User: Here is a nanobody designed against antibiotic biosynthesis monooxygenase from Actinomycetes.

Target sequence: MINVTATFSVREGQNEAFEQAVAAARPHMLADEGCLRYDLQRVGRSTSDYVLLETYDSAEAIRRHGELEAFAALNREVEDLLAAEPVITVLKPVGEQVS

Starting nanobody: EVQLLESGGGLVQPGGSLRLSCAASGFALLDHTMSWVRQAPGKGPEWVSGISYMFFTRYYADSVQGRFTISRDNSKNTLYLQMNSLRAEDTAVYYCARSRTYFDYDLRLIFAIDSRGQGTLVTVSS

Backbone model:
């Protein structure tokens, strides 16, 4: 199991467009059996900040995710909606029965 | 046909600055992970910096962190490397590269080079 967080800061007035872009991409991401989670979260008390929670069964699944047409489309759709460079953090579960 | 054309190299004094450019053709930069790799005389290639396909996040080798900045201009399909506070050890041929990222068994992020240009020489000397 590999968890990934992608942290976004969205430009003023672009929240709905950003949320819709991720929502439209999500079913295509989850169509890969190795992509187990692709869930957008709004940071509490924020009007502009989001975390995308992703889970992959392997490093190979992350590589396949990066090759998806839906991912290329998502990148293009959100590039002009962001106020800052996203922060990507790759995470390994710690402890037994932790995912 | 994928082509990468580096330019902007030259002779510069220690402490100086230089900006490298890489014009890409045959593909759109925004669809690919891109890297700068350098090779000093008599040494193996060294990865310098990359801009990931995954939401365009930027990464740097420890040796250049805080001094070099990778960027791109999608409308010109051009990758850049701004090099500040140059040192003699930065002397090398610099290559623009189309690359891929993956994670090894230790979850280390690896930039694998798929193709590269012909390079541009940077010499840092008094």
């Amino acid at each position: 199991m590999i968890n990934v967080t992608a942290t976004f800061s969205v430009r003023e007035g672009q929240n709905e467009a950003f949320e819709q872009a991720v929502a439209a991409a999500r079913p295509h991401m989850l169509a890969d059996e190795g992509c187990l989670r692709y869930d957008l979260q709004r940071v509490g008390r924020s009007t502009s900040d989001y975390v995308l929670l992703e889970t992959y069964d392997s490093a190979e699944a992350i590589r396949r995710h990066g090759e998806l047409e839906a991912f290329a489309a998502l990148n293009r759709e959100v590039e002009d909606l962001l106020a800052a460079e996203p922060v990507i953090t790759v995470l390994k579960p710690v402890g037994e029965q932790v995912s | 046909e994928v082509q990468l054309l580096e330019s902007g190299g030259g002779l510069v004094q220690p402490g100086g600055s230089l900006r490298l450019s890489c014009a890409a053709s045959g593909f759109a930069l925004l669809d690919h992970t891109m890297s700068w790799v350098r090779q000093a005389p008599g040494k193996g290639p060294e990865w310098v910096s990359g801009i990931s396909y995954m939401f365009f996040t930027r990464y740097y080798a420890d040796s250049v962190q805080g001094r070099f900045t990778i960027s791109r201009d999608n409308s010109k399909n051009t990758l850049y490397l701004q090099m500040n506070s140059l040192r003699a050890e930065d002397t090398a041929v610099y290559y623009c590269a189309r690359s891929r990222t993956y994670f090894d068994y230790d979850l280390r992020l690896i930039f694998a080079i798929d193709s590269r240009g012909q390079g541009t020489l940077v010499t840092v000397s008094s």

How does it sit on the target?

Advisor: Mostly through CDR2. With each chain numbered sequentially, not by an antibody scheme, the binder's Y53, M54, F55 and F56 lie against a helical stretch of the target that includes F71, N75 and E79. Binder T57 and R58 meet a target loop at P86 and E85.

In CDR1, L30 and D31 contact target R76, while framework R72 forms a salt bridge with target E79. From CDR3, F103 rests on target I62 and V90, and L107 on target I2 and K92.

All structures and binding changes here reflect a model's prediction of each variant's interface, not measurements.

User: Take that design as the reference. What does T57E do to it?

Advisor: T57E is expected to hurt binding. The binder's threonine rests on target P86, and with glutamate the nanobody cannot be placed with confidence. A negative charge may be unwelcome beside this proline and the target's acidic E85.

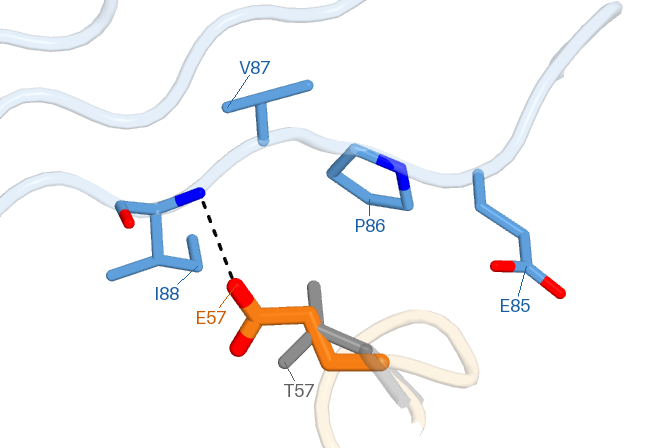
Binder edit T57E, with the old side chain in gray, the new one in orange, and target E85, P86, V87 and I88 in blue. The close-ups each come from a single predicted structure, whose polar contacts are dashed; the discussion ignores those that don't recur across predictions.

User: What about F55N?

Advisor: This edit is also expected to hurt. The binder's F55 sits among target F8, F71, L74, V78 and P86, a hydrophobic patch, and its contact with target N75 includes a backbone hydrogen bond. The mutant has no reliable pose, but a small polar amide probably cannot replace the ring's packing.

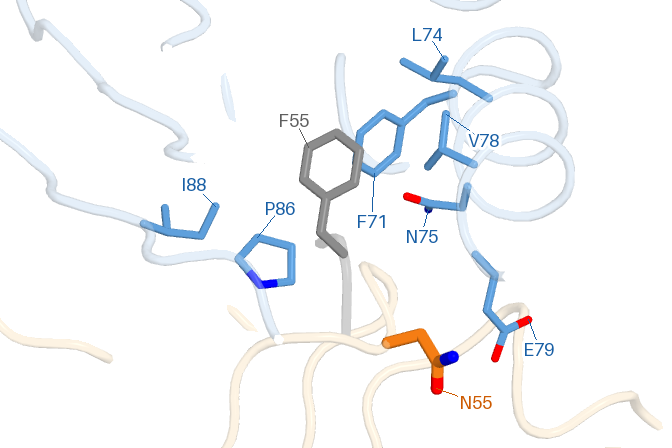
F55N laid onto the reference pose, near target F71, L74, V78 and P86.

User: And F55E, at the same position?

Advisor: Glutamate is expected to hurt as well. No dependable arrangement emerges to replace the phenylalanine's contacts. Burying a carboxylate against target F8 and F71 would likely cost it its surrounding water without offering an opposite charge.

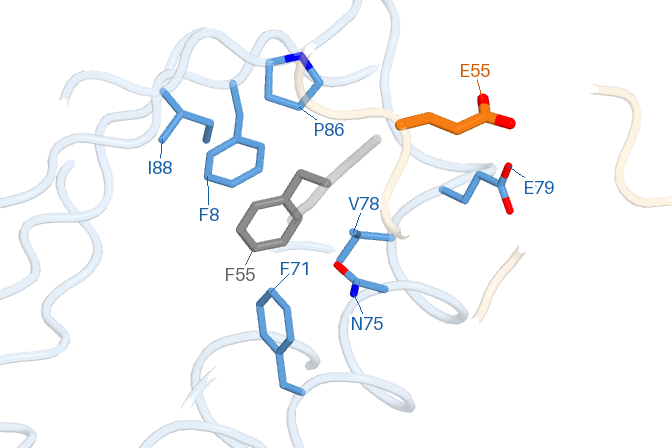
F55E superimposed on the reference pose, with target F8, F71, V78 and E79.

User: How does T57H fare?

Advisor: The expectation is that it hurts. The mutant's placement is uncertain, so it is unclear whether histidine keeps the contact with target P86. Both histidine and glutamate are larger than threonine, which suggests that a compact side chain suits this spot.

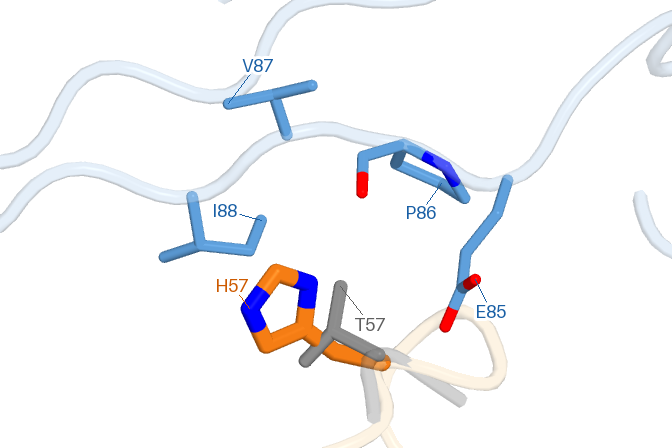
T57H beside target E85, P86, V87 and I88.

User: What happens with F56R?

Advisor: F56R is expected to hurt. The binder's phenylalanine lies against target N75 and E79. Arginine could in principle pair with that glutamate, but no convincing complex is predicted. A flat ring covering the helix surface may matter more here than a complementary charge.

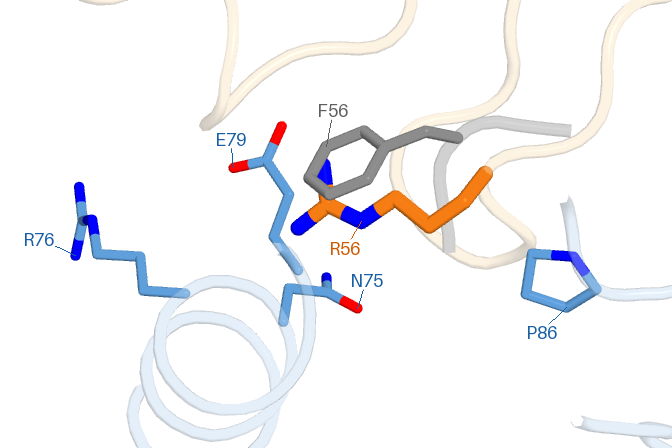
F56R overlaid on the reference pose, near target N75, R76 and E79.

User: Suppose D31N and F56K come together?

Advisor: Together they are expected to hurt. D31N removes the charge behind the salt bridge to target R76, and F56K removes the ring lying on target N75 and E79. The mutant's pose is unresolved, and either loss could be responsible.

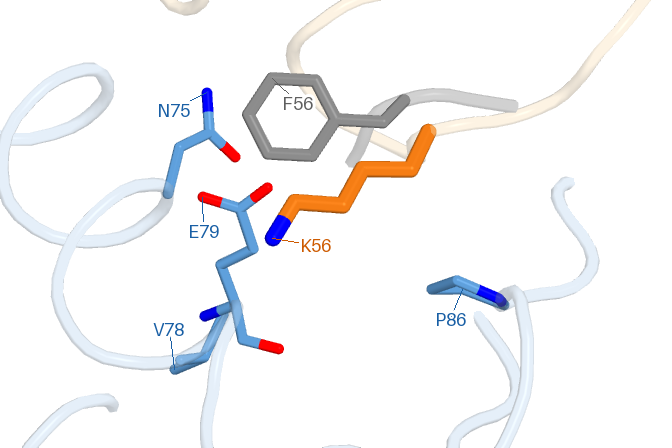
F56K placed on the reference pose, with target N75, V78, E79 and P86.

User: What about F55G with T57M?

Advisor: That pair is expected to hurt. Glycine leaves no side chain to fill the target's hydrophobic patch, while methionine puts a longer chain where threonine meets target P86. The new contacts cannot be trusted. An emptied patch is a plausible cause, though the two effects are not separated.

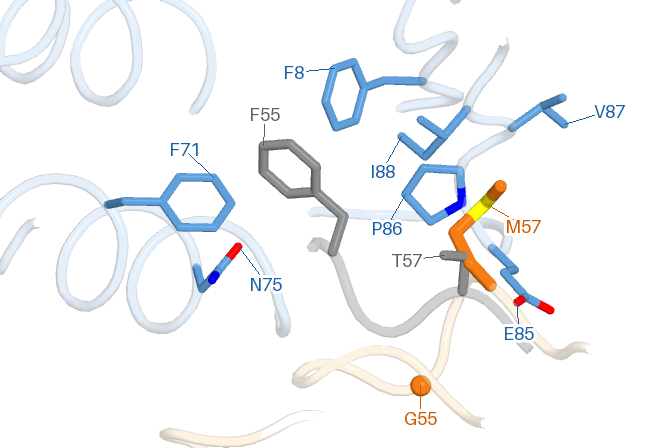
F55G and T57M laid onto the reference pose, near target F8, F71, P86 and I88.

User: And R58Y alone?

Advisor: Tyrosine here is expected to hurt. The binder's R58 lies against target E85, making a salt bridge and a backbone hydrogen bond, whereas the mutant finds no well-defined position. A rigid, bulky ring may fit poorly against this loop.

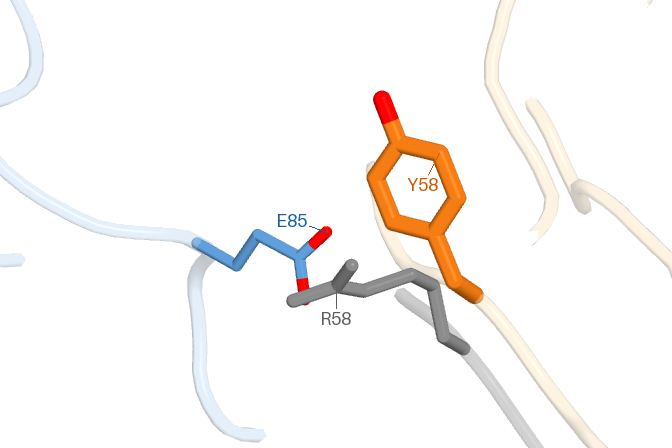
R58Y next to target E85.

User: How do F55V and Y105F do together?

Advisor: They are expected to hurt. Valine is hydrophobic but probably too short to span target F8, F71 and V78 as phenylalanine does. The binder's Y105, in CDR3, only grazes target K92, yet with no reliable pose and both edits present, its part cannot be dismissed.

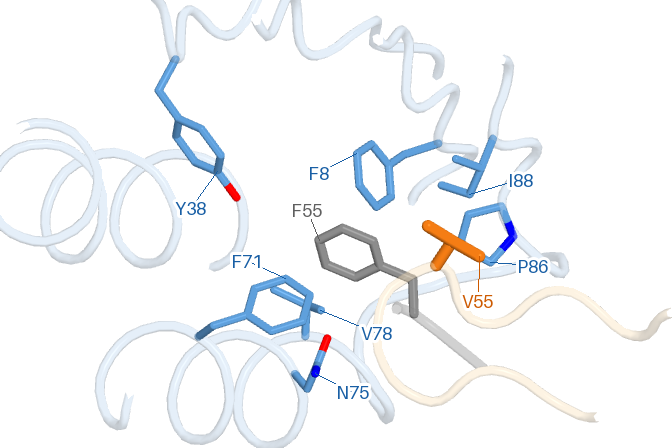
F55V superimposed on the reference pose, among target F8, Y38, F71 and V78.

User: What about F55H plus L107Y?

Advisor: This mutant, too, is expected to hurt. Histidine offers the hydrophobic patch a smaller, more polar ring, and tyrosine adds bulk where leucine meets target I2 and K92. The predicted placement is too uncertain to show which matters more.

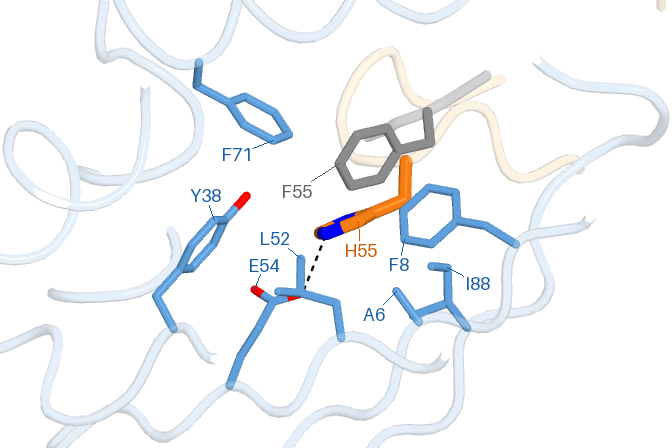
F55H with target A6, F8, Y38, L52 and F71.

User: And L107E by itself?

Advisor: L107E is expected to hurt. Although target K92 offers a possible charge partner, the mutant does not settle into a credible pose. Leucine presumably suits the site by packing against target I2 and the hydrocarbon part of that lysine. The starting design remains the reference.

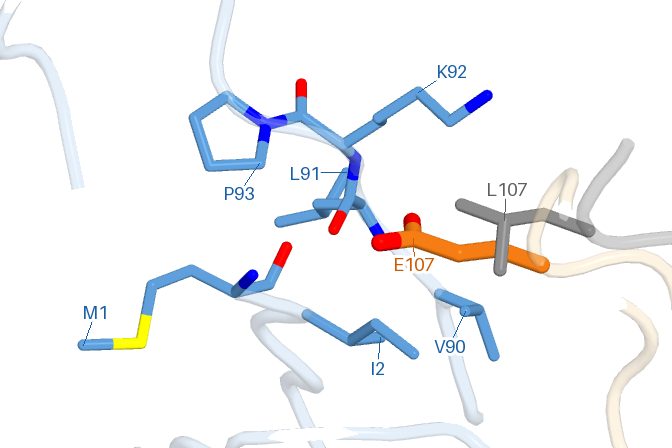
L107E overlaid on the reference pose, near target I2, V90, L91 and K92.

User: What does M54Y do?

Advisor: M54Y is expected to help a great deal. The binder's methionine contacts only target F71. Tyrosine keeps that contact, reaches target I88 and forms a hydrogen bond with the target's E54, on a strand. The gain plausibly comes from a ring that fills hydrophobic space while bringing a hydroxyl to the carboxylate.

Binder Y53 loses its contact with target G66, and binder F55 with target P86, apparently an affordable trade. This mutant becomes the reference.

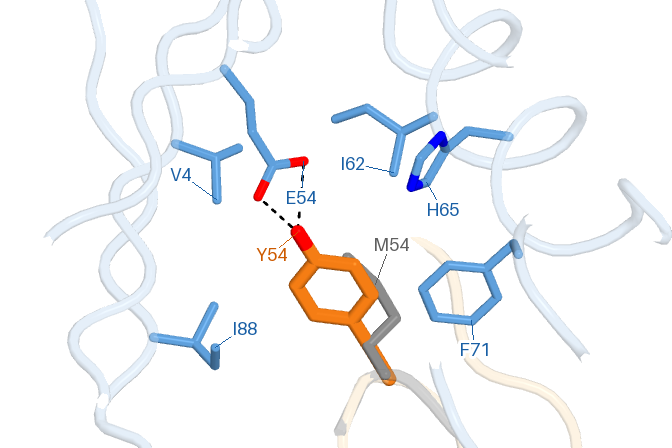
M54Y among target V4, E54, H65, F71 and I88.

User: From there, what about Y54K with R58K?

Advisor: These edits are expected to hurt badly. Binder K54 still touches target F71 and I88, makes a salt bridge with target E54 and hydrogen-bonds to target H65. Binder K58 keeps the packing and backbone hydrogen bond at target E85 but loses the salt bridge. Elsewhere, binder Y53 regains target G66, and binder F55 reaches target A6 and L52.

The contacts alone do not explain so large a drop. Burying lysine's charge may be costly, but neither edit is isolated.

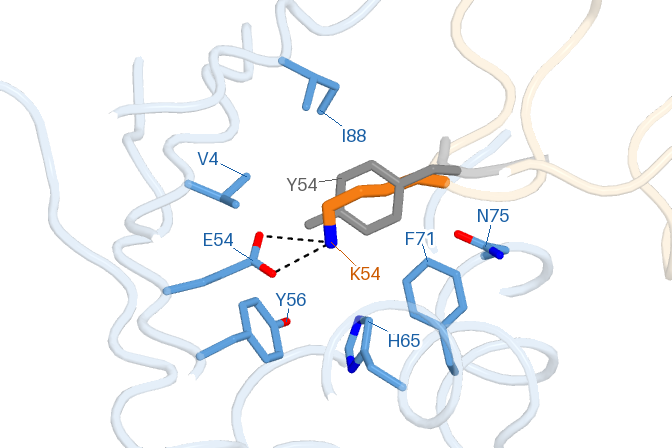
Y54K with target E54, H65, F71 and I88.

User: How does F56G compare with the reference?

Advisor: It is expected to hurt severely. The ring that covers target N75 and E79 is gone, and the complex is no longer confidently predicted. Glycine may also loosen CDR2, though the arginine mutant suggests that losing the ring is itself a problem.

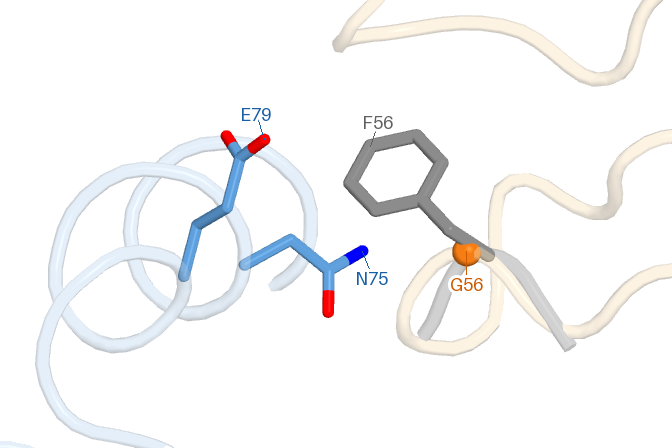
F56G beside target N75 and E79.

User: What about L30Q, in CDR1?

Advisor: L30Q is expected to make little difference. Glutamine rests on target R76 as leucine does and adds a hydrogen bond to target E79. That bond may merely replace ones made with water. The edit is not carried forward.

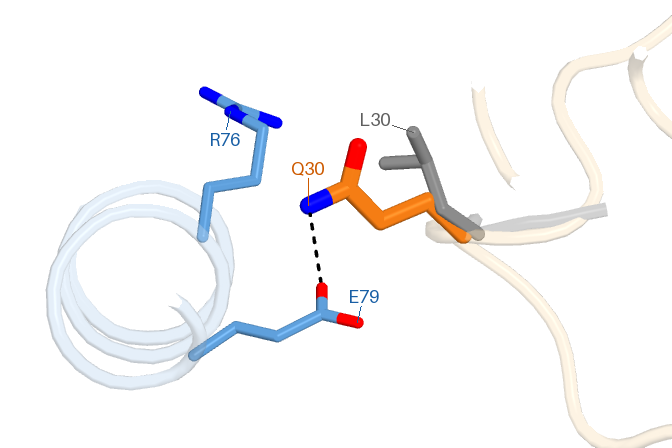
L30Q near target R76 and E79.

User: And R58S?

Advisor: Serine is expected to help. It gives up arginine's salt bridge and packing with target E85, but keeps the backbone hydrogen bond and adds another hydrogen bond to the same residue. Given the tyrosine result, a small polar side chain seems to fit this loop better than a bulky one. The reference now carries M54Y and R58S.

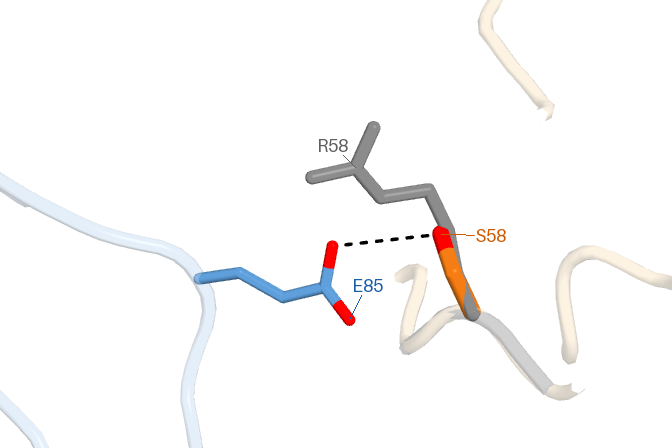
R58S alongside target E85.

User: What do L30R and F103Y do together?

Advisor: The combination is expected to help. Binder R30 keeps the contact with target R76 and gains a salt bridge to target E79. Binder Y103 sits on target I62 and V90, just as phenylalanine does. The charge pair is the visible difference, but neither edit appears alone, so the credit cannot be assigned. Both join the reference.

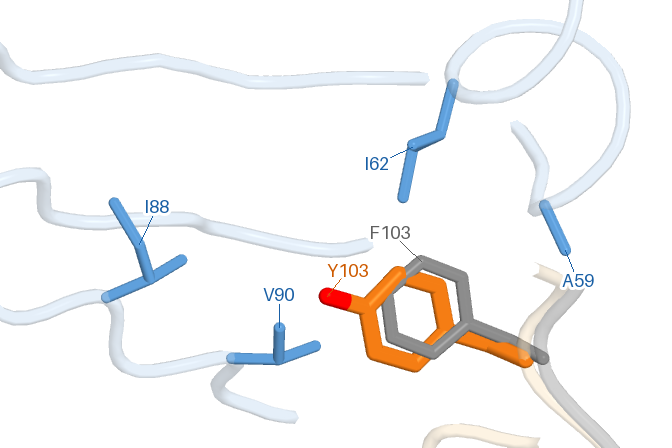
F103Y with target A59, I62, I88 and V90.

User: How about F55Y with T57M?

Advisor: This mutant is expected to hurt binding considerably. Binder Y55 keeps target F8, F71 and V78 and the backbone hydrogen bond to target N75, but trades target L74 for P86 and I88. Binder M57 touches target P86 and I88, as threonine does in the reference.

Meanwhile, binder Y54 loses its hydrogen bond to target E54. The added bulk may shift CDR2 enough to break it, though either edit could be the cause.

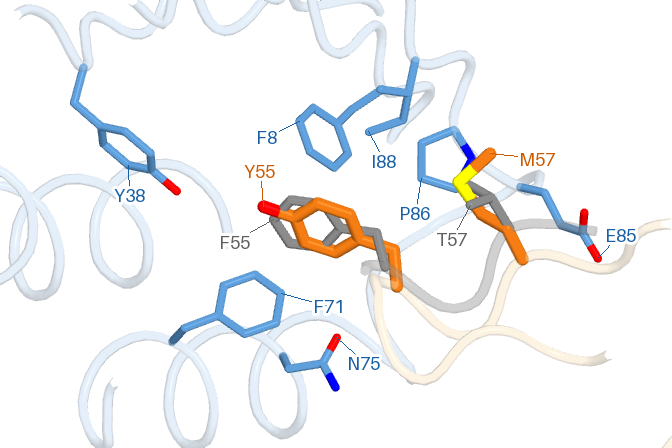
F55Y and T57M among target F8, F71, N75, P86 and I88.

User: And R30Q with F56K?

Advisor: They are expected to hurt greatly. Glutamine cannot keep the salt bridge to target E79, lysine replaces the ring on target N75 and E79, and no trustworthy pose remains. The other results at binder position 56 make F56K a suspect, without clearing R30Q. The reference is unchanged.

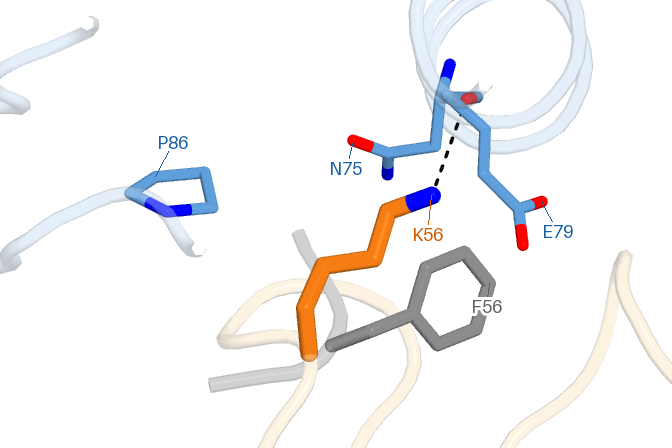
F56K near target N75, E79 and P86.

User: Which design comes out best overall?

Advisor: The one carrying L30R, M54Y, R58S and F103Y. It is predicted to bind far better than the start, and its interface is modelled with confidence.

Its sequence: EVQLLESGGGLVQPGGSLRLSCAASGFALRDHTMSWVRQAPGKGPEWVSGISYYFFTSYYADSVQGRFTISRDNSKNTLYLQMNSLRAEDTAVYYCARSRTYYDYDLRLIFAIDSRGQGTLVTVSS

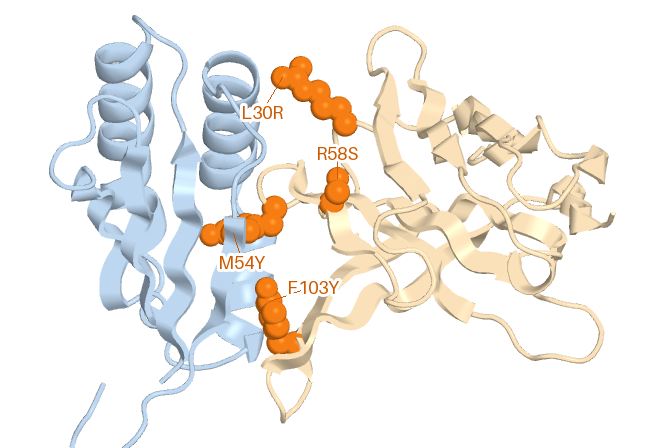
The whole final complex, with the target in pale blue, the binder in pale orange, and the side chains from L30R, M54Y, R58S and F103Y as orange spheres.

User: So what does this target want from a binder?

Advisor: The predictions favor an aromatic core in CDR2. Binder Y53 rests on target F71, and binder Y54 combines packing on target F71 and I88 with a hydrogen bond to target E54. Phenylalanine is preferred at binder position 55, for the target's hydrophobic patch of F8, F71, L74 and V78, and at 56, to cover target N75 and E79. Compact residues suit the next binder positions: threonine at 57 against target P86 and I88, and serine at 58 bonding to target E85.

Around that core, the favored design meets target E79 with binder R30, R72 and N74, and covers target I2, I62, V90 and K92 with binder Y103 and L107. The R30 and Y103 edits are supported only as a pair.

The predictions argue against replacing the binder's F55 or F56, enlarging T57, or putting tyrosine at 58 or glutamate at 107, although some of that evidence comes from combined edits. They also discourage trading a well-packed ring for a charge simply because an opposite charge lies nearby.